# Side-chain replacements in a minibinder for phosphoglycerate mutase

The target was phosphoglycerate mutase from Candidatus Giovannonibacteria.

Target sequence: MKFILVRHCETDWNREWRLQGHTDTNLSERGWIEADELAQKLKPLGIKKIVSSDLKRSRETASAVKKYVNVPIIYDPRLRECNFGSLEGKRRSEVSATYIPSSFDMEGLWHGSYFNYDFTQYGGESRDTVLRRHLSLLDELLKNDSPEPTLLIGHGTGLNTLLSHLKKSRIQRGEYAEIEYN

Starting binder: ESLFEEFARLVRQALKVDPNELYELARRIADEAPGERSEAKRIVRTIMRKIRDFPFDDMDDLMGELLEALS

Modelled complex:
């Protein structure tokens, strides 16, 4: 089954380098412009259905896409961002100093090392929980013979965790990835 | 150390460096050392291809902003 994956467009917290998670932020003014440009890129792809995260920044991105891709939209919380718990709202530099120990090997990340994140001590989610709920949605859409291609609108950590599991490249905001899931 | 050498060193530490510091270095390369833009972009693209399972989406976004500033 063919899926097209995109991340929601820019929020003000993206511009401030803050963790968002389940915090229900809005698209920035630039984010609305970005969403319109993304929708134009998606228009020729023959998308038959949209499944979007129910977080507001994703709903807003989906609404911009619908202006060019007039198909049904389903909202599903399994496409939500990783829940970062009490770290939400903090700047990445502040979280990196607290969460990522100074001994962490940047050379390993440079060469594609694995980081098995777990935010449960902060009231958030583990990597395994994020991965399982994304796979659960794909499995359900496959089982129910969802029309293809189906567009999935999600979030950076969530979708890139799924893509890493599928041995696919990460996606940037404003771009799309096409995957085959069986 | 040159502006490019400082950028190359700090972008490898992007998890721990203030994103605004990296952004300003990229802008200064574009303005003051435009001959280094292509090599600086190549470093950023290499990092983007190699980051896996990183839990913070701002890393991808930072790398995109650096490419824009270097353009």
């Amino acid at each position: 089954m063919k899926f097209i994956l995109v991340r929601h467009c820019e929020t003000d917290w993206n511009r401030e380098w803050r963790l968002q998670g389940h915090t229900d932020t809005n698209l920035s003014e630039r984010g609305w412009i970005e969403a319109d440009e993304l929708a134009q890129k998606l228009k020729p792809l023959g998308i038959k259905k949209i499944v979007s995260s129910d977080l507001k920044r994703s709903r807003e991105t989906a609404s911009a896409v619908k202006k060019y891709v007039n198909v049904p939209i389903i909202y599903d919380p399994r496409l939500r961002e990783c829940n970062f718990g009490s770290l939400e709202g903090k700047r990445r530099s502040e979280v990196s100093a607290t969460y990522i120990p100074s001994s962490f090997d940047m050379e390993g990340l440079w060469h594609g090392s694995y980081f098995n994140y777990d935010f449960t001590q902060y009231g958030g989610e583990s990597r395994d929980t994020v991965l399982r709920r994304h796979l659960s949605l794909l499995d359900e859409l496959l089982k129910n013979d969802s029309p293809e291609p189906t567009l999935l609108i999600g979030h950076g950590t969530g979708l890139n965790t799924l893509l890493s599991h599928l041995k696919k490249s990460r996606i940037q905001r404003g771009e799309y990835a096409e995957i085959e899931y069986n | 150390e040159s502006l490019f050498e400082e950028f190359a060193r700090l972008v490898r530490q992007a998890l721990k460096v203030d994103p605004n510091e990296l952004y300003e270095l990229a802008r200064r390369i574009a303005d003051e050392a435009p001959g280094e833009r292509s090599e600086a972009k190549r470093i950023v693209r290499t990092i983007m291809r190699k980051i896996r399972d990183f839990p913070f989406d701002d890393m991808d976004d930072l790398m995109g902003e650096l490419l824009e500033a270097l353009s």

None of these binders was made or assayed, so every structure and binding effect is a computed prediction.

## D58A

Binder D58, in helix 4, lay against target W17 and formed a salt bridge with target R92. Alanine was predicted to diminish binding, and the starting binder remained the working design. The candidate could not be placed reliably on the target, but losing the charge that paired with R92 was a plausible cause.

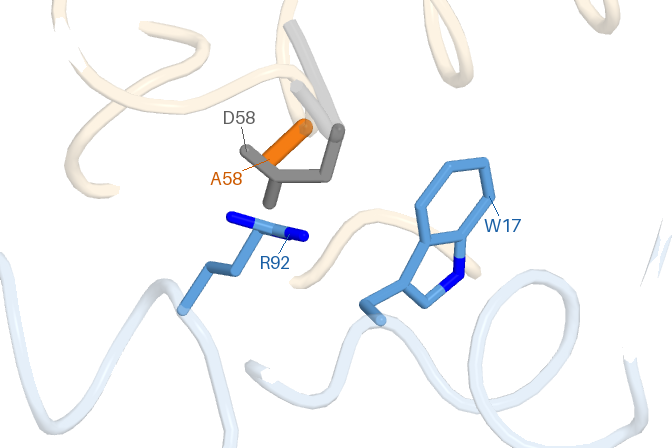
D58A beside target W17 and R92, with the old side chain gray, the new one orange and target residues blue. In every panel, a dashed line is a polar contact in that particular model; the text goes by what most predictions agree on, which may be fewer bonds.

## L15Y/D57W

In helix 1, binder L15 touched target I100, F104 and M106. In helix 4, D57 paired with target R7 but sat near the like-charged target E81. Predicted binding was essentially unchanged, and neither replacement was kept. Y15 still reached I100 and M106, while W57 found no lasting partner. The salt bridge may have been dispensable, or the two effects may have cancelled.

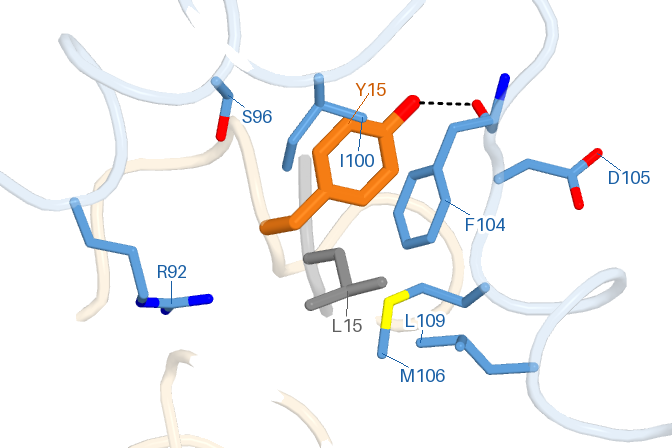
L15Y among target residues including S96, I100, F104 and M106.

## R52M

Binder R52, in the loop after helix 3, rested against target G112. Methionine was predicted to diminish binding and was set aside. No dependable model of the complex emerged, so the contacts offered no explanation.

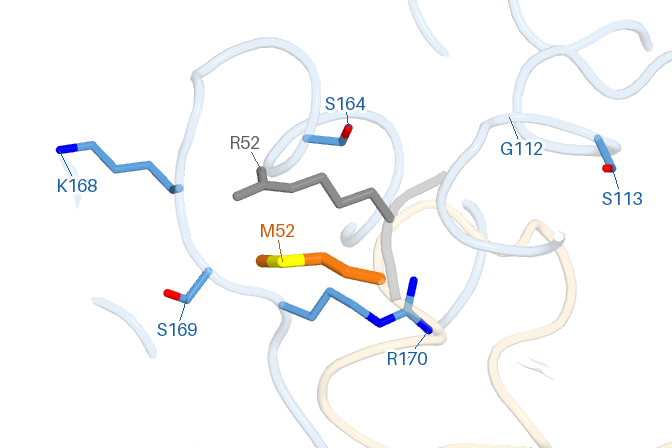
R52M with target residues including G112, S164 and R170.

## Y23I

Binder Y23, in helix 2, had no consistent contact with the target. Isoleucine was predicted to boost binding and entered the working design. It only grazed target W17, and some polar contacts elsewhere disappeared. The interface did not explain the gain, though a smaller side chain may have suited the binder's own packing.

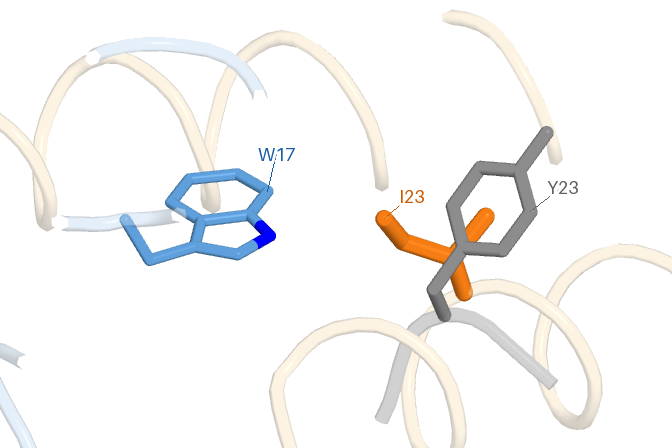
Y23I beside target W17.

## R12P/I23Y

Binder R12, in helix 1, brushed target M106, as I23 did target W17. Introducing proline while restoring tyrosine was predicted to diminish binding, so the working design stood. P12 lightly touched target M106 and W110, and Y23 again lacked a partner. Proline tends to disrupt helices, but undoing the previous replacement could also have accounted for the loss.

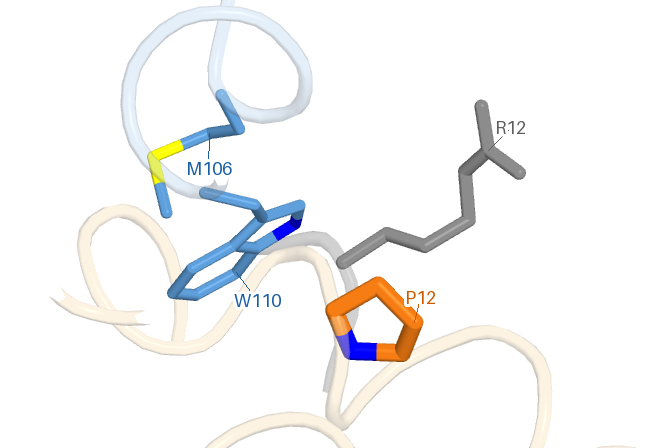
R12P beside target M106 and W110.

## M59D

Binder M59, in helix 4, leaned on target R92. The aspartate candidate was predicted to diminish binding and was dropped, even though D59 formed a salt bridge with R92. Binder L15 lost its backbone hydrogen bond to that arginine. The new charge pair perhaps could not repay the loss of this bond and of methionine's nonpolar packing.

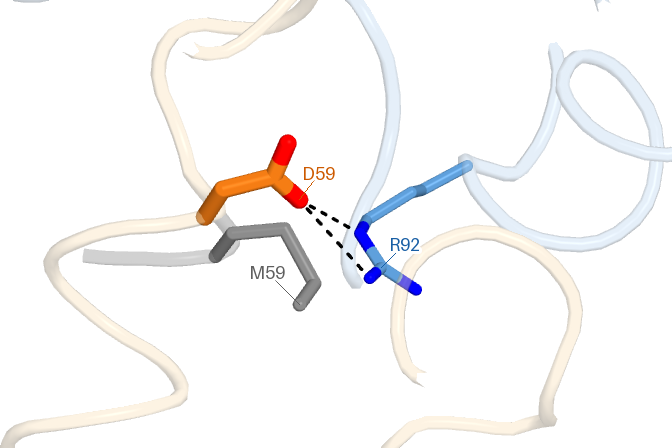
M59D beside target R92.

## D53V/F54P

In the binder's loop, D53 hydrogen-bonded to target S164, while F54 touched target I100 and bonded through its backbone to target R170. Together the replacements were predicted to diminish binding, and both were discarded. V53 met target L109 and F115, and P54 met target Y114, Y117 and T157, but the backbone bonds from binder positions 51, 52 and 54 to R170 vanished. The loop had probably shifted, through either replacement or both.

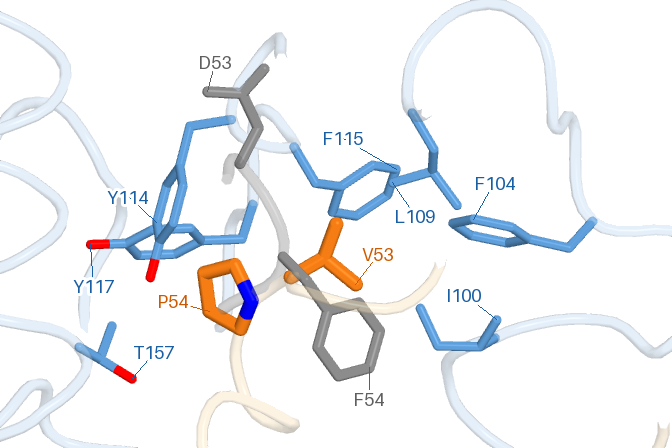
D53V/F54P among target residues including I100, L109, Y114, F115 and Y117.

## I47V

Binder I47, in helix 3, packed against target W110. Valine left predicted binding about level and was not adopted. It also reached W110, suggesting that isoleucine's extra carbon contributed little.

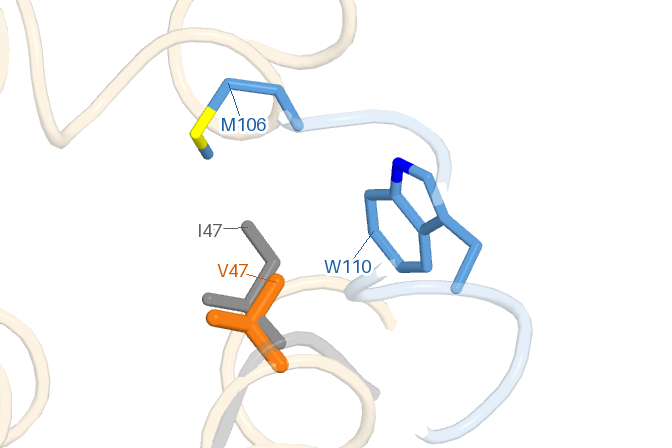
I47V beside target M106 and W110.

## L15E

In the working design, L15 touched target M106 and made a backbone hydrogen bond to target R92. Glutamate was predicted to boost binding and was carried forward. E15 retained those contacts, reached target I100 and D105, and hydrogen-bonded to the backbone of M106, while its own backbone bonded to target S96. A side chain able both to pack and to accept hydrogen bonds apparently outweighed any repulsion from D105.

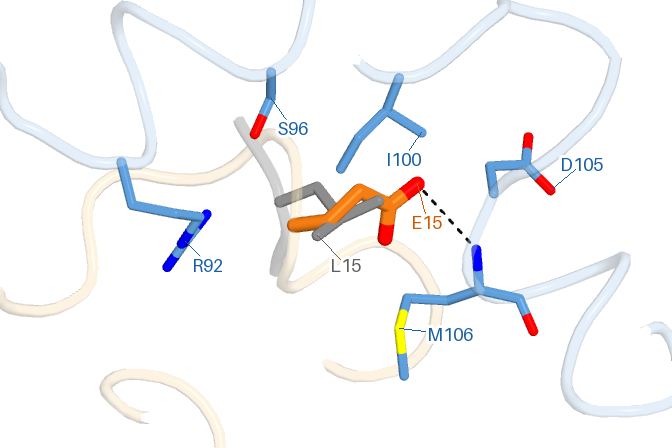
L15E with target R92, S96, I100, D105 and M106.

## E15R/F54M

Binder E15 engaged target R92, S96, I100, D105 and M106, and loop residue F54 also lay against I100. This candidate was predicted to diminish binding sharply and went no further. Its position on the target was uncertain. Reversing the charge at 15, removing the ring at 54, or both could have been responsible.

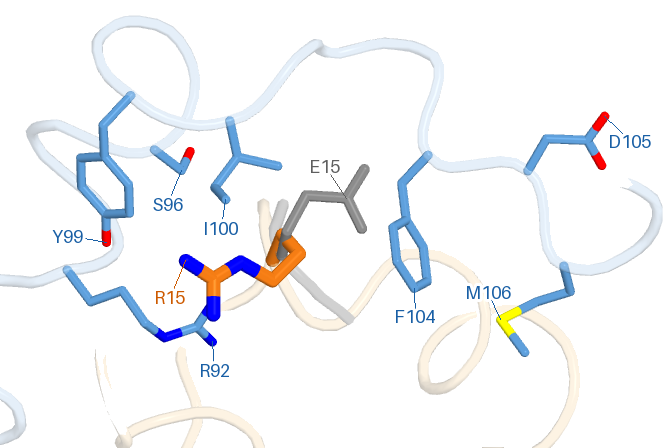
E15R among target residues including R92, S96, I100, D105 and M106.

## D57A/G64A

In helix 4, binder D57 paired with target R7 and hydrogen-bonded to the backbone of target G156, close to target E81. Binder G64 skimmed target Q172. The two alanines were predicted to boost binding and joined the working design.

A57 simply rested on G156, and A64 remained marginal to Q172. In the binder's loop, D53 gained a backbone-to-backbone hydrogen bond with target F115, and F54 reached target F104 and F115. Relief of repulsion from E81 may have helped, as may alanine's preference for helices, but neither replacement was tried alone.

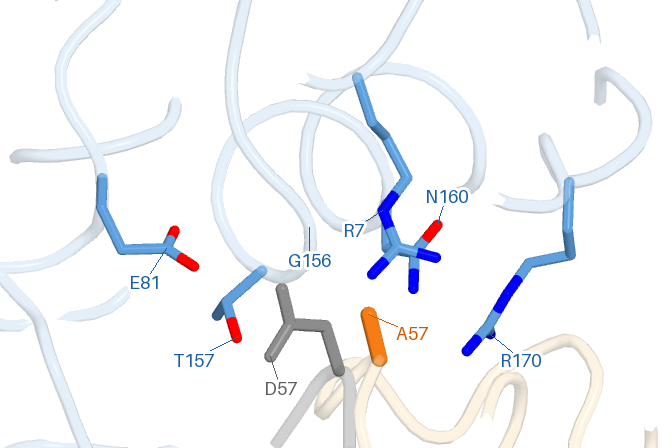
D57A among target residues including R7, E81 and G156.

## D53T

Besides its backbone bond with target F115, binder D53 touched target Y114 and hydrogen-bonded to target S164. Threonine was predicted to diminish binding greatly, so aspartate stayed. T53 made only glancing contact with target R170, and binder F54 lost its hold on target I100 and R170. A branched, uncharged side chain probably could not support the same loop arrangement.

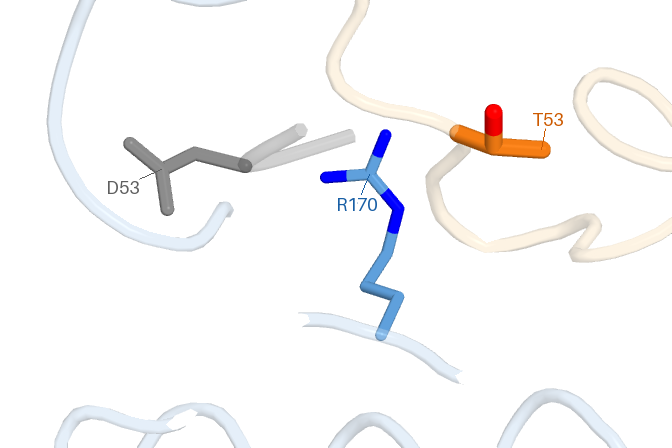
D53T near target R170, with the old binder laid onto the new pose.

## I23V

Binder I23 sat at the fringe of the interface, just reaching target W17. With valine, predicted binding hardly moved, and isoleucine was retained. V23 had no persistent target contact, suggesting that the earlier gain came more from removing tyrosine than from touching W17.

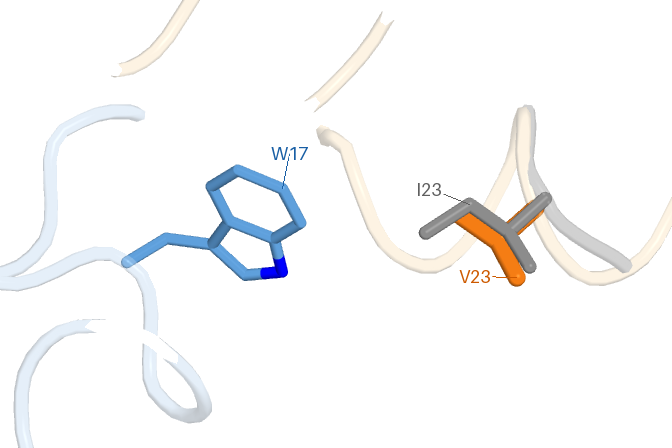
I23V beside target W17.

## F56L

Binder loop residue F56 nestled among target F84, Y99, F115, Y117, F119 and T157. Leucine was predicted to diminish binding severely and was rejected. L56 reached only target Y114, Y117 and T157, and binder D53 lost its bonds to target F115 and S164. This aromatic pocket seemed to need the size and flat face of a ring, beyond hydrophobicity alone.

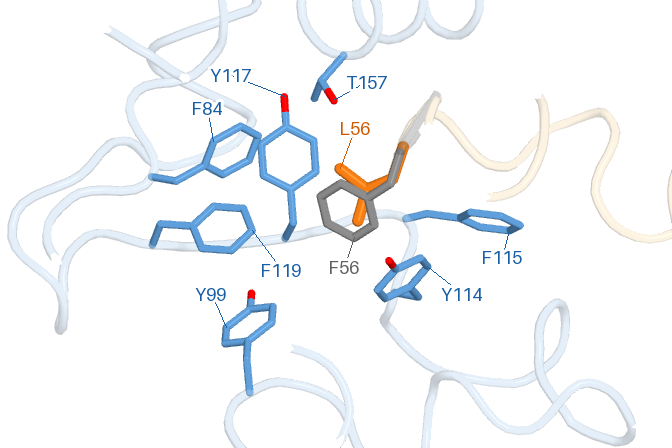
F56L among target residues including F84, Y99, F115, Y117 and F119.

## R52M in the L15E/Y23I/D57A/G64A background

Binder R52 now bonded through its backbone to target R170. Here methionine was predicted to diminish binding steeply, and arginine remained. M52 only brushed target W110 and R170, while binder I51 and D53 lost backbone bonds to target R170 and F115, respectively. Since methionine has the same backbone and fared poorly in both settings, arginine's side chain may have helped indirectly by positioning the loop.

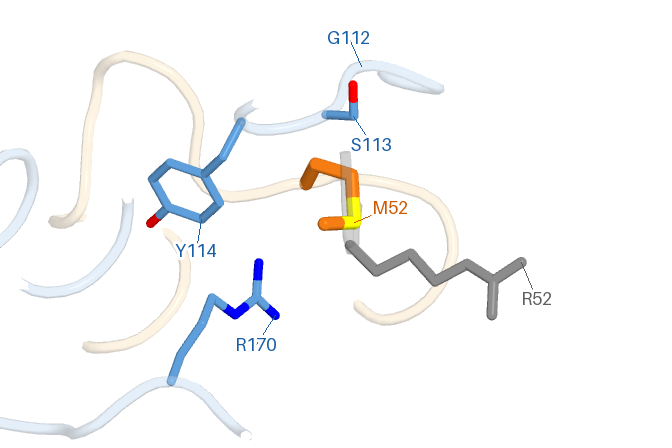
R52M with target G112, S113, Y114 and R170, the old binder laid onto the new pose.

## I51Y/D60N

In helix 3, binder I51 touched target M106 and made a backbone bond to target R170. In helix 4, D60 formed a salt bridge with R170 and a hydrogen bond with target N160. The pair was predicted to diminish binding by a wide margin and was not kept. Y51 preserved the backbone bond but left M106, and N60 merely lay against R170. The lost charge and the added bulk were both plausible causes and could not be separated.

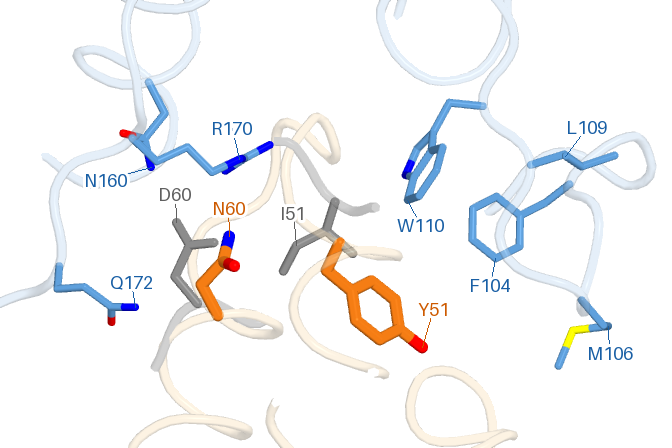
I51Y/D60N among target residues including M106, N160 and R170.

## L15E/Y23I/D57A/G64A

The best design carried these four replacements, which together were predicted to boost binding greatly over the starting binder. Its interface was modelled with confidence.

Final binder: ESLFEEFARLVRQAEKVDPNELIELARRIADEAPGERSEAKRIVRTIMRKIRDFPFADMDDLMAELLEALS

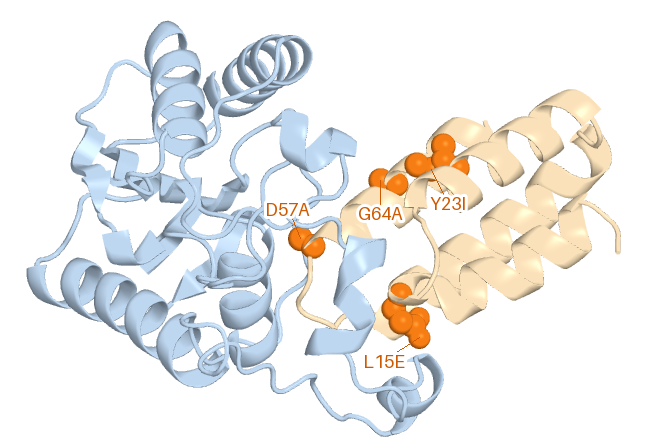
The final complex, with the target pale blue, the binder pale orange and side chains that differ from the start as orange spheres.

## What the predictions favored

The predictions favored an intact binder loop from R52 to F56: arginine at 52, aspartate at 53 to bond with target S164, and phenylalanine at 56 to fill the aromatic pocket. Binder F54 covered a neighboring hydrophobic patch, although it was only replaced alongside other residues.

In helix 4, they favored an acid at binder position 58 facing target R92, and probably at 60 facing target R170. Binder D61 and E65 also paired with target arginines but were never varied. Alanines at 57 and 64 were favored together. Elsewhere, position 15 did best with a hydrogen-bonding glutamate, while isoleucine or valine served at 23 and 47.

The predictions argued against exchanging the loop's charged residues for nonpolar ones, shrinking F56 to leucine, or placing tyrosine at 23. Both proline-introducing candidates also lost ground, though each carried another replacement. Salt bridges alone were a poor guide: predicted binding fell in a candidate that added one at binder position 59 and rose in a candidate that gave one up at 57.